User: The target is a DUF4325 domain-containing protein from Fusobacteriia, possibly a single domain of it.

Target sequence: MHIIVKNFLELGRDVLYSNIKRNFEKGKKLVLDFRGIDEIDEEFLGETLGRVIEEHNFQAISTQINFINVNNDIKKSIKKLI

Starting nanobody, numbered sequentially along the chain: QVQLVESGGGSVQAGGSLRLSCAASGKADSILYYGWFRQAPGKEREGVAALRRSDGSTYYADSVKGRFTVSLDNAKNTVYLQMNSLKPEDTALYYCAAHLFGIRRPLSPESYFYWGQGTQVTVSA

In silico complex, binder last:
């Protein structure tokens, strides 16, 4: 499953959270694509990806998620969730 | 967080061997991929070798296949790079890298979030 994060900035945090959670819980591998995003609000990321990470065993989730199109600022934000 | 400390660099004549070590600490048990990278002066950082911890799969750049071997001691959270038949072209600063999530291209530096400070390898003609 390929999720373009930028498309959810207007749709809202609950929509992105639900999409990540549903696809992960169905055992689907996820590609989180940060194209078109130079920085991301840490609360937005915490309430979406971060919430799914907290709700699951880290080993189970980490093998199913790939990140692409991440710059250094986005990498820093993701590292804070871990 | 993950901390990585490289060691084992040095000077050697062409044809010689060196073994690099990278000790991982912090959340080291969560590491899924280890990578070895190198950067020569004036060049971009390039992938040398990588290892997926879950199944022991290894990946090598074409320029080092048959000469370099990556391996892992899980008990010590230490990854190694055995470098044989060294050439002057192997001269570079060598970096250990780690990632806790999936990677599509294990030899791509942009895929790794955690990096050591590097250890110098110099190969004389």
């Amino acid at each position: 499953m390929h999720i373009i994060v930028k498309n959810f900035l207007e749709l809202g945090r609950d929509v992105l959270y639900s999409n990540i959670k549903r696809n992960f819980e169905k055992g689907k591998k996820l590609v989180l694509d940060f194209r078109g995003i130079d920085e991301i609000d840490e609360e937005f990321l915490g309430e979406t990806l971060g919430r799914v990470i907290e709700e699951h065993n880290f080993q189970a989730i980490s093998t199913q998620i790939n990140f692409i199109n991440v710059n250094n600022d986005i990498k820093k934000s993701i590292k804070k969730l871990i | 967080q993950v901390q990585l400390v490289e060691s084992g660099g040095g000077s050697v004549q062409a044809g010689g061997s060196l073994r690099l070590s990278c000790a991982a600490s912090g959340k080291a048990d969560s590491i899924l991929y280890y990578g070895w990278f190198r950067q020569a002066p004036g060049k971009e950082r390039e992938g040398v070798a990588a290892l997926r911890r879950s199944d022991g799969s290894t990946y090598y750049a074409d320029s080092v296949k048959g000469r370099f071997t990556v391996s892992l001691d899980n008990a010590k959270n230490t990854v190694y790079l055995q470098m044989n038949s060294l050439k002057p072209e192997d001269t570079a600063l060598y970096y250990c890298a780690a990632h806790l999530f999936g990677i599509r291209r294990p030899l791509s530096p942009e895929s790794y979030f955690y990096w050591g400070q590097g250890t110098q390898v110099t190969v004389s003609a």

All structures and binding outcomes here are predictions, with no affinity measurements behind them. What do the nanobody mutations Lys27→His and Tyr114→Phe do together?

Reply: Predicted affinity is lower, so the starting design remains the reference. Lys27 in CDR1 hydrogen-bonds to the backbone of target Ile82, whereas the shorter histidine makes no lasting contact. In CDR3, Phe114 rests against target Lys79 just as tyrosine does. The lost bond is the likelier cause, though neither mutation is tested alone.

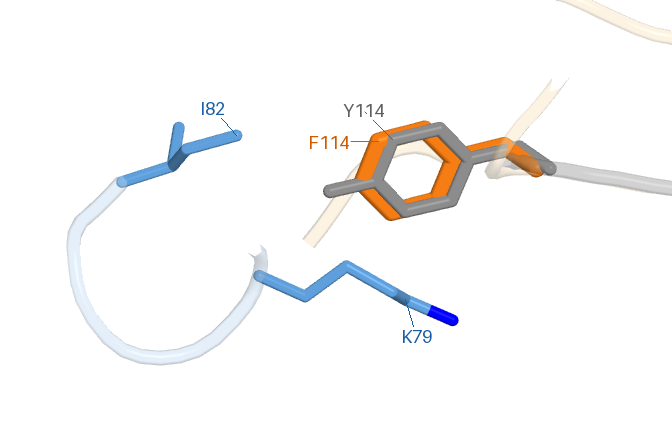
Tyr114→Phe near target Lys79 and Ile82, with the old side chain gray, the new one orange and target residues blue. Dashes in these pictures mark polar contacts in a single prediction; only those that persist from model to model count as bonds in the text.

User: What about Gly102→Ala in CDR3?

Reply: This is favored by the calculation and becomes the reference. Alanine keeps glycine's backbone-to-backbone hydrogen bonds with target Ser62 and Ile65, where a helix gives way to a strand. Being less flexible, it may steady the loop in that arrangement. Nanobody Gln1 also gains a hydrogen bond to the backbone of target Lys79.

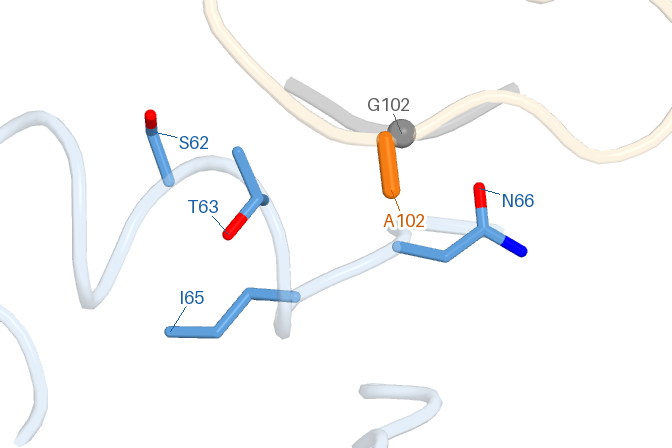
Gly102→Ala beside target Ser62, Thr63, Ile65 and Asn66.

User: With Ala102 in place, how do Ser30→Trp and Phe101→Tyr fare?

Reply: They are predicted to be severely damaging and are dropped. In the reference, Ser30 in CDR1 touches target Phe58, and Phe101 in CDR3 nestles among target Phe58, Ser62, Ile65, Phe67 and Ile82. The variant has no reliable binding pose. A hydroxyl may be unwelcome in that mostly nonpolar site, or tryptophan may be too bulky.

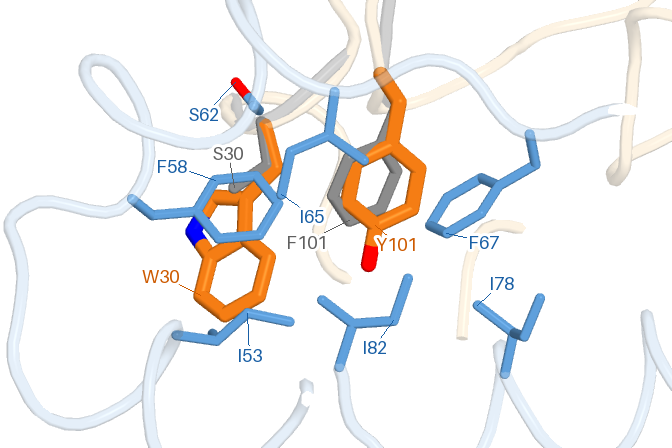
Phe101→Tyr and Ser30→Trp laid onto the reference pose, with target residues including Phe58, Ile65, Phe67 and Ile82.

User: And Leu100→Gln with Phe113→Trp, both in CDR3?

Reply: The pair is predicted to be tolerated, with no real gain, so the reference stays. Trp113 preserves phenylalanine's packing against target Phe67, Val70, Lys75, Ile78 and Lys79, plus the backbone hydrogen bond to Lys79. That patch appears to accept a larger aromatic ring. Gln100 keeps leucine's contact with target Ile82 but loses Phe58, and nanobody Glu110 loses its backbone hydrogen bond to target Lys75. Gains and losses could be cancelling.

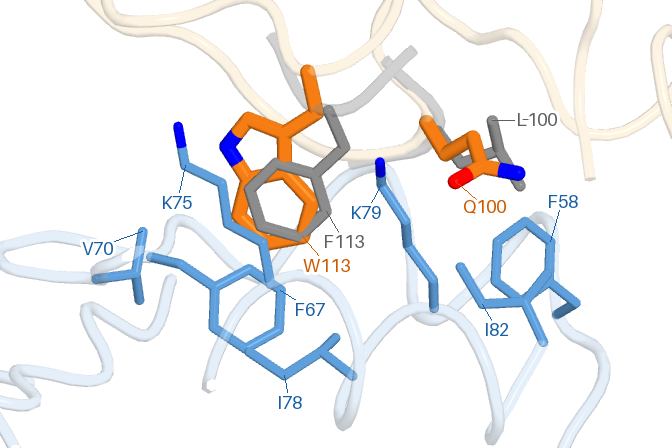
Phe113→Trp and Leu100→Gln, with target residues including Phe58, Phe67, Ile78 and Ile82.

User: What happens with Glu110→Leu and Phe113→Asn?

Reply: Predicted affinity is far lower, and neither is kept. The model cannot place this variant with confidence. Glu110 in CDR3 bonds to target Lys75 through the backbone, which leucine could in principle also do. Suspicion therefore falls more on the small, polar asparagine, a poor substitute for a ring covering nonpolar surface.

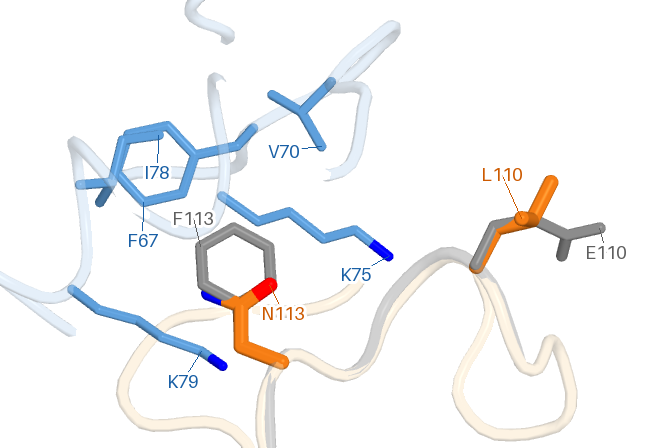
Phe113→Asn and Glu110→Leu laid onto the reference pose, near target Phe67, Val70, Lys75, Ile78 and Lys79.

User: How about Ala102→Ile with Phe113→Tyr?

Reply: The calculation strongly disfavors them, leaving the reference unchanged. No dependable pose emerges. Branched isoleucine could crowd the close backbone pairing with target Ser62 and Ile65, while tyrosine could push a hydroxyl into the patch around target Val70 and Ile78. Either might be enough.

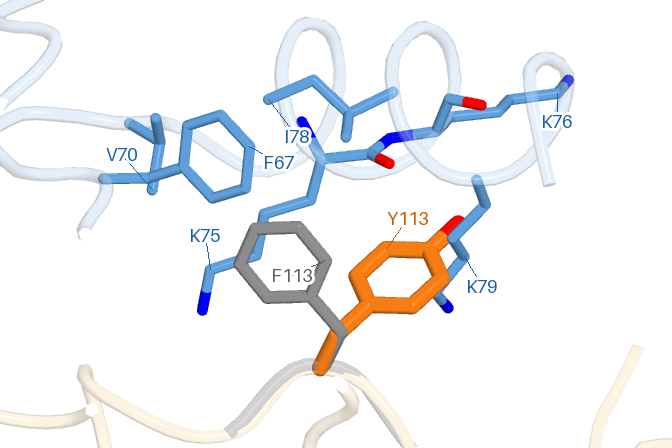
Phe113→Tyr laid onto the reference pose, with target residues including Phe67, Val70 and Ile78.

User: What if Phe101→Tyr is paired with Phe113→Leu?

Reply: This is predicted to be highly damaging and is set aside. Both original rings pack broadly on the target, sharing Phe67, and with both replaced the binding pose is uncertain. Leucine is still hydrophobic but lacks a flat aromatic face, and tyrosine adds polarity. Their effects cannot be separated.

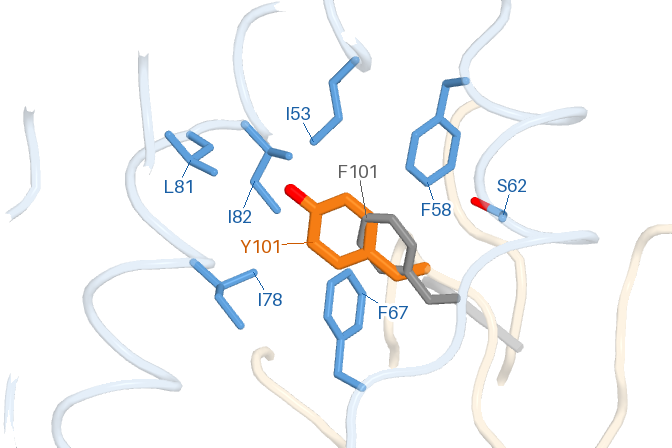
Phe101→Tyr with target residues including Phe58, Ser62, Phe67 and Ile82.

User: What do Arg52→Lys in CDR2 and His99→Tyr in CDR3 give?

Reply: Much lower predicted affinity, so the reference holds. Arg52 has no persistent target contact and His99 only grazes target Phe67, yet the variant lacks a credible pose. The contacts do not explain this, although a change in how the loops are supported is possible.

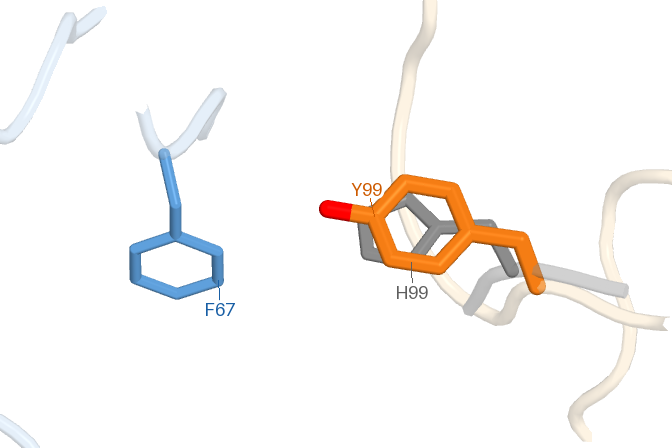
His99→Tyr beside target Phe67.

User: And Ser30→Leu with Arg52→Asn?

Reply: These are predicted to be advantageous, and both join Ala102 in the reference. Leu30 touches target Phe58, as serine does, but offers more nonpolar surface to that helix's aromatic ring. Asn52, like arginine, makes no steady target contact. Better packing at position 30 is plausible, but an indirect contribution from position 52 cannot be excluded.

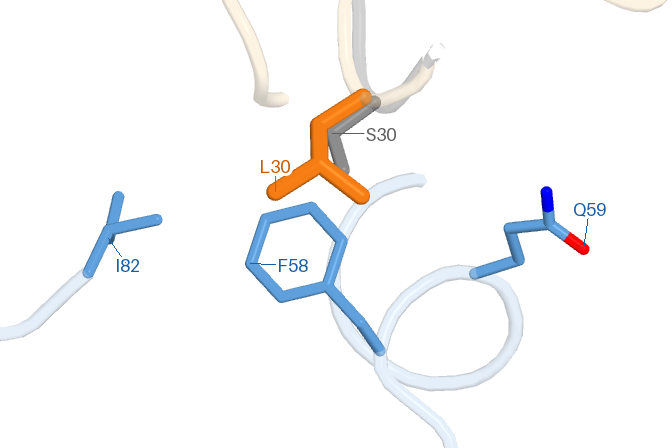
Ser30→Leu near target Phe58, Gln59 and Ile82.

User: On that reference, what comes of Phe101→Val and Glu110→Asn?

Reply: They are heavily disfavored by the calculation and are discarded. There is no trustworthy pose to inspect. Valine is probably too short to fill phenylalanine's place between target Phe58, Phe67 and Ile82. Asn110 also removes a negative charge near target Lys75, which may contribute.

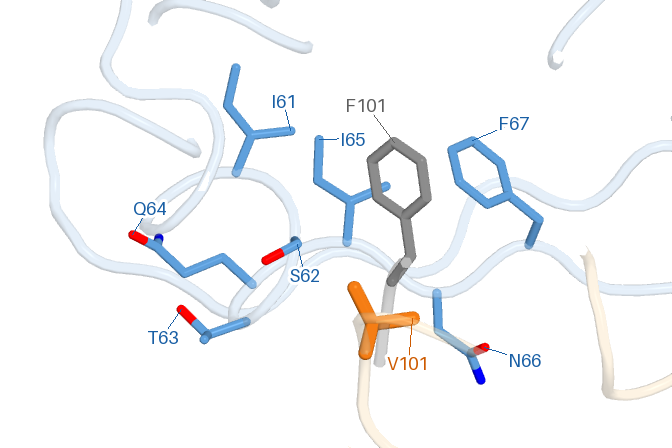
Phe101→Val with target residues including Ser62, Ile65 and Phe67.

User: What about Arg104→Ser and Tyr112→Trp in CDR3?

Reply: Predicted affinity is higher, and both are carried into the reference. Arg104 only brushes target Val31 and Asn66, whereas Ser104 hydrogen-bonds to Asn66. A short polar side chain seems well suited to that strand's amide. Tyr112 hardly meets target Lys75, while Trp112 forms a backbone hydrogen bond with it, perhaps by shifting the loop. Each position gains a bond, so neither gets sole credit.

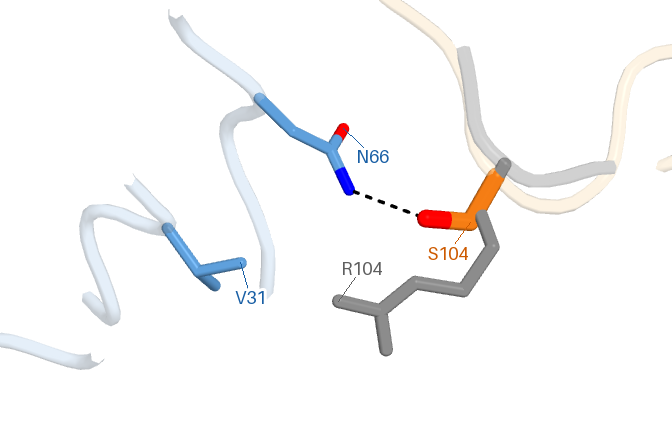
Arg104→Ser near target Val31 and Asn66.

User: How do Phe101→Tyr and Phe113→Leu behave on this updated reference?

Reply: Again they are predicted to be severely damaging, and they are not adopted. The pose is as uncertain as before. The added hydrogen bonds apparently cannot make up for altering both rings that flank target Phe67.

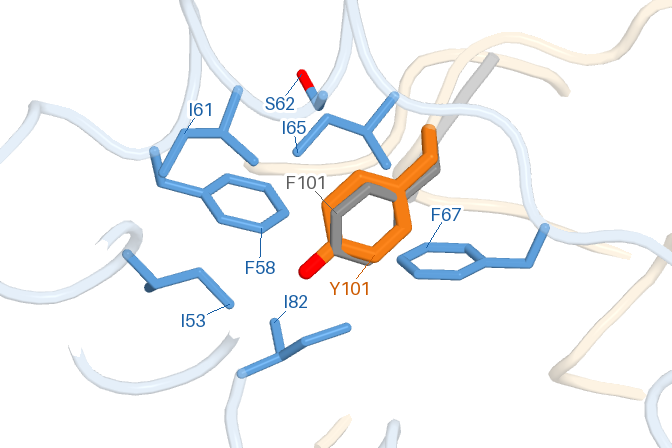
Phe101→Tyr with target residues including Ile53, Phe58, Ile65 and Phe67.

User: And Phe101→Gln with Tyr114→Glu?

Reply: Predicted affinity falls sharply, so the reference stands. The model finds no convincing pose. Glutamine puts a polar amide where phenylalanine meets largely hydrophobic target residues. Glutamate might seem a match for the charge of target Lys79, but it gives up the ring that lies against that lysine, and any attraction fails to rescue the pair.

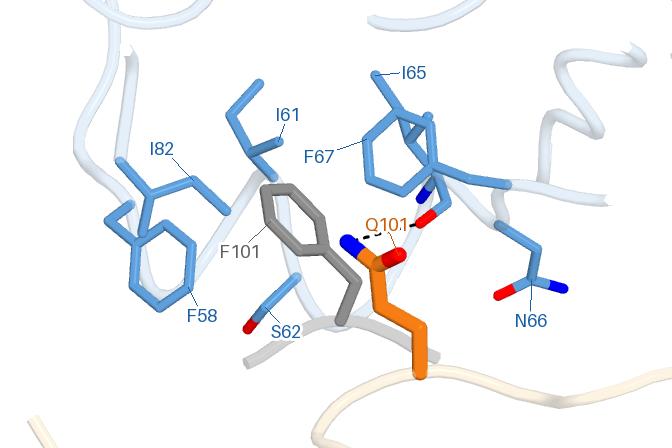
Phe101→Gln with target residues including Phe58, Ile65, Phe67 and Ile82.

User: What does Ala102→Ser do alone?

Reply: It is predicted to be tolerated, with affinity about level, and the reference keeps alanine. Serine makes the same backbone hydrogen bonds with target Ser62 and Ile65, and its hydroxyl adds no new contact. The position seems to suit a small side chain, polar or not.

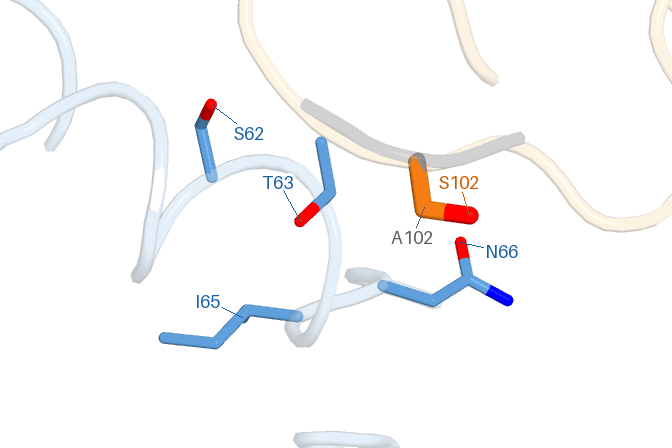
Ala102→Ser beside target Ser62, Thr63, Ile65 and Asn66.

User: And its CDR3 neighbor, Ile103→His?

Reply: That is strongly disfavored by the calculation, so isoleucine stays. Both side chains make only glancing contact with target Asn66, but nanobody Phe113 loses its packing on target Val70. This suggests that Ile103 helps shape CDR3, with effects reaching well beyond its own contacts.

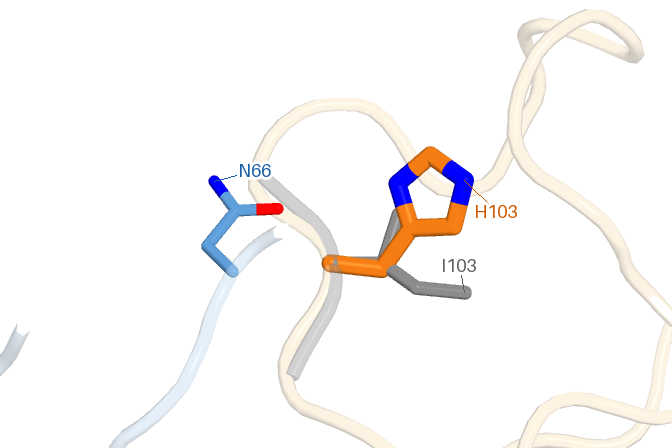
Ile103→His beside target Asn66.

User: How do Leu32→Phe and Phe113→Arg fare?

Reply: Predicted affinity is far lower, and both are left out. Leu32 in CDR1 normally leans on target Thr63, but this variant has no well-defined pose. Arginine would bring positive charge into a hydrophobic patch bordered by target Lys75 and Lys79, a likely mismatch. The bulkier Phe32 may also interfere.

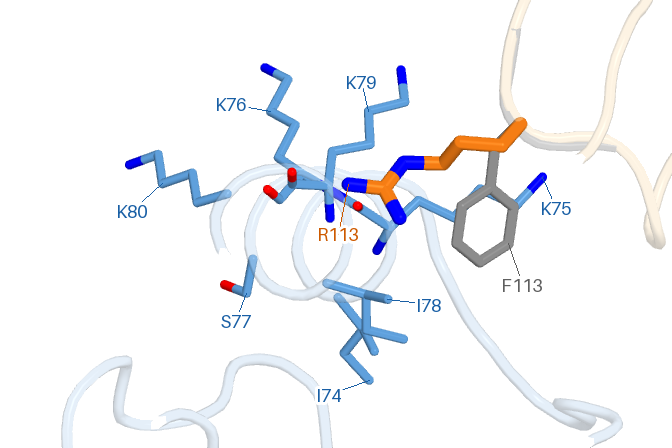
Phe113→Arg laid onto the reference pose, with target residues including Lys75, Ile78 and Lys79.

User: What about Leu30→Asn with Tyr114→Arg?

Reply: The combination is predicted to be very damaging, and the reference is retained. No pose can be assigned with confidence. Asparagine would give up leucine's nonpolar contact with target Phe58, and arginine would replace a ring with a like charge beside target Lys79. Since polar serine at position 30 does support a pose, the arginine may matter more.

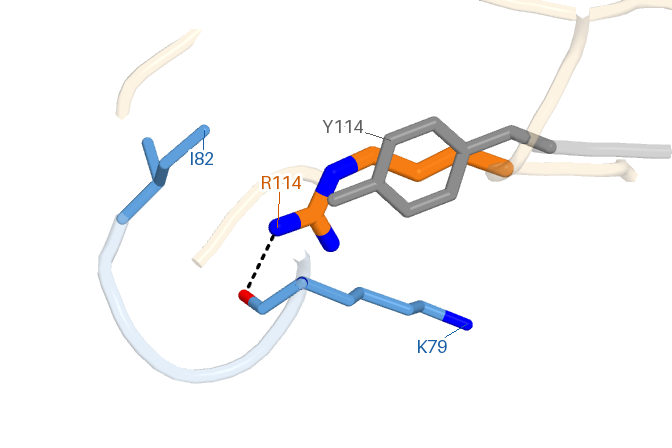
Tyr114→Arg near target Lys79 and Ile82.

User: And Leu30→Val with Phe113→Gln?

Reply: The calculation disfavors these by a wide margin, and neither is kept. Once more the pose is unresolved. Valine shortens the reach toward target Phe58, but the larger change is probably glutamine, which removes the aromatic cover over target Phe67, Val70 and Ile78.

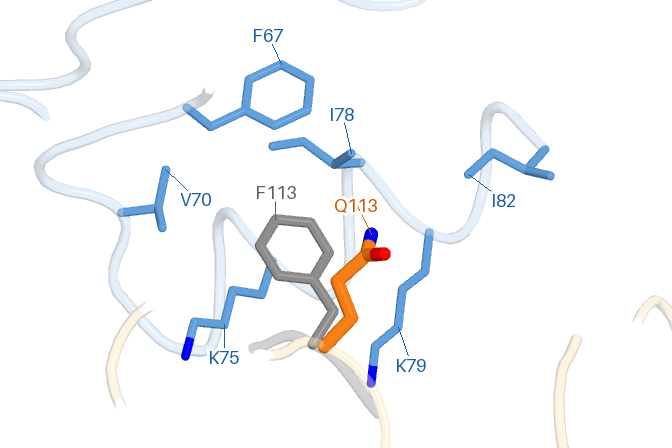
Phe113→Gln with target residues including Phe67, Val70, Ile78 and Lys79.

User: Which design is best overall?

Reply: It is the reference carrying Ser30→Leu, Arg52→Asn, Gly102→Ala, Arg104→Ser and Tyr112→Trp. Its predicted affinity is far higher than the starting design's, and its interface is modelled with confidence.

Final sequence: QVQLVESGGGSVQAGGSLRLSCAASGKADLILYYGWFRQAPGKEREGVAALNRSDGSTYYADSVKGRFTVSLDNAKNTVYLQMNSLKPEDTALYYCAAHLFAISRPLSPESWFYWGQGTQVTVSA

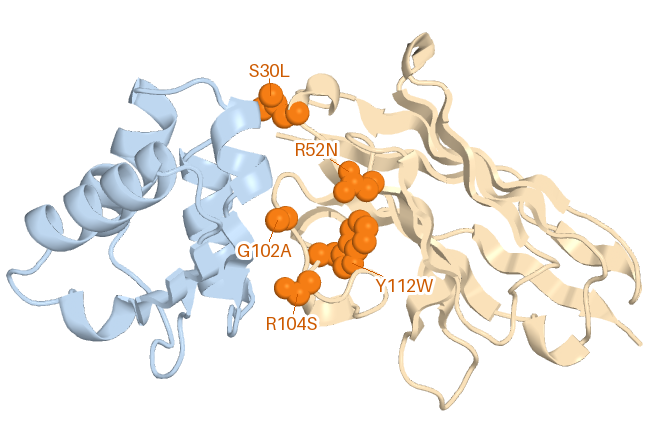
The whole final complex, with the target pale blue, the nanobody pale orange and side chains that differ from the start as orange spheres.

User: What does this target want from a binder?

Reply: The predictions favor two aromatic anchors in CDR3. Nanobody Phe101 sits among target Phe58, Ile65, Phe67 and Ile82, and Phe113 covers target Phe67, Val70, Ile78 and the neighboring lysines. Tryptophan at 113 is the only replacement at either position seen in a tolerated variant, although all were tested alongside a second mutation.

Between the anchors, the calculations favor a small alanine or serine at nanobody position 102 for backbone pairing with target Ser62 and Ile65, and isoleucine at 103. Ser104 and Trp112 are favored as a pair, bonding to target Asn66 and Lys75. Around them, the best design keeps Leu30 and Leu100 against target Phe58, Leu32 against Thr63, Lys27 bonded to Ile82, Glu110 bonded to Lys75, and Tyr114 on Lys79.

The predictions argue against smaller or polar side chains at the anchors, bulk at 102, and charged replacements at 113 or 114, with the caveat that these lessons come from paired mutations. They also favor leaving a residue like Ile103 in place, since one that scarcely touches the target may still hold the binding loop in shape.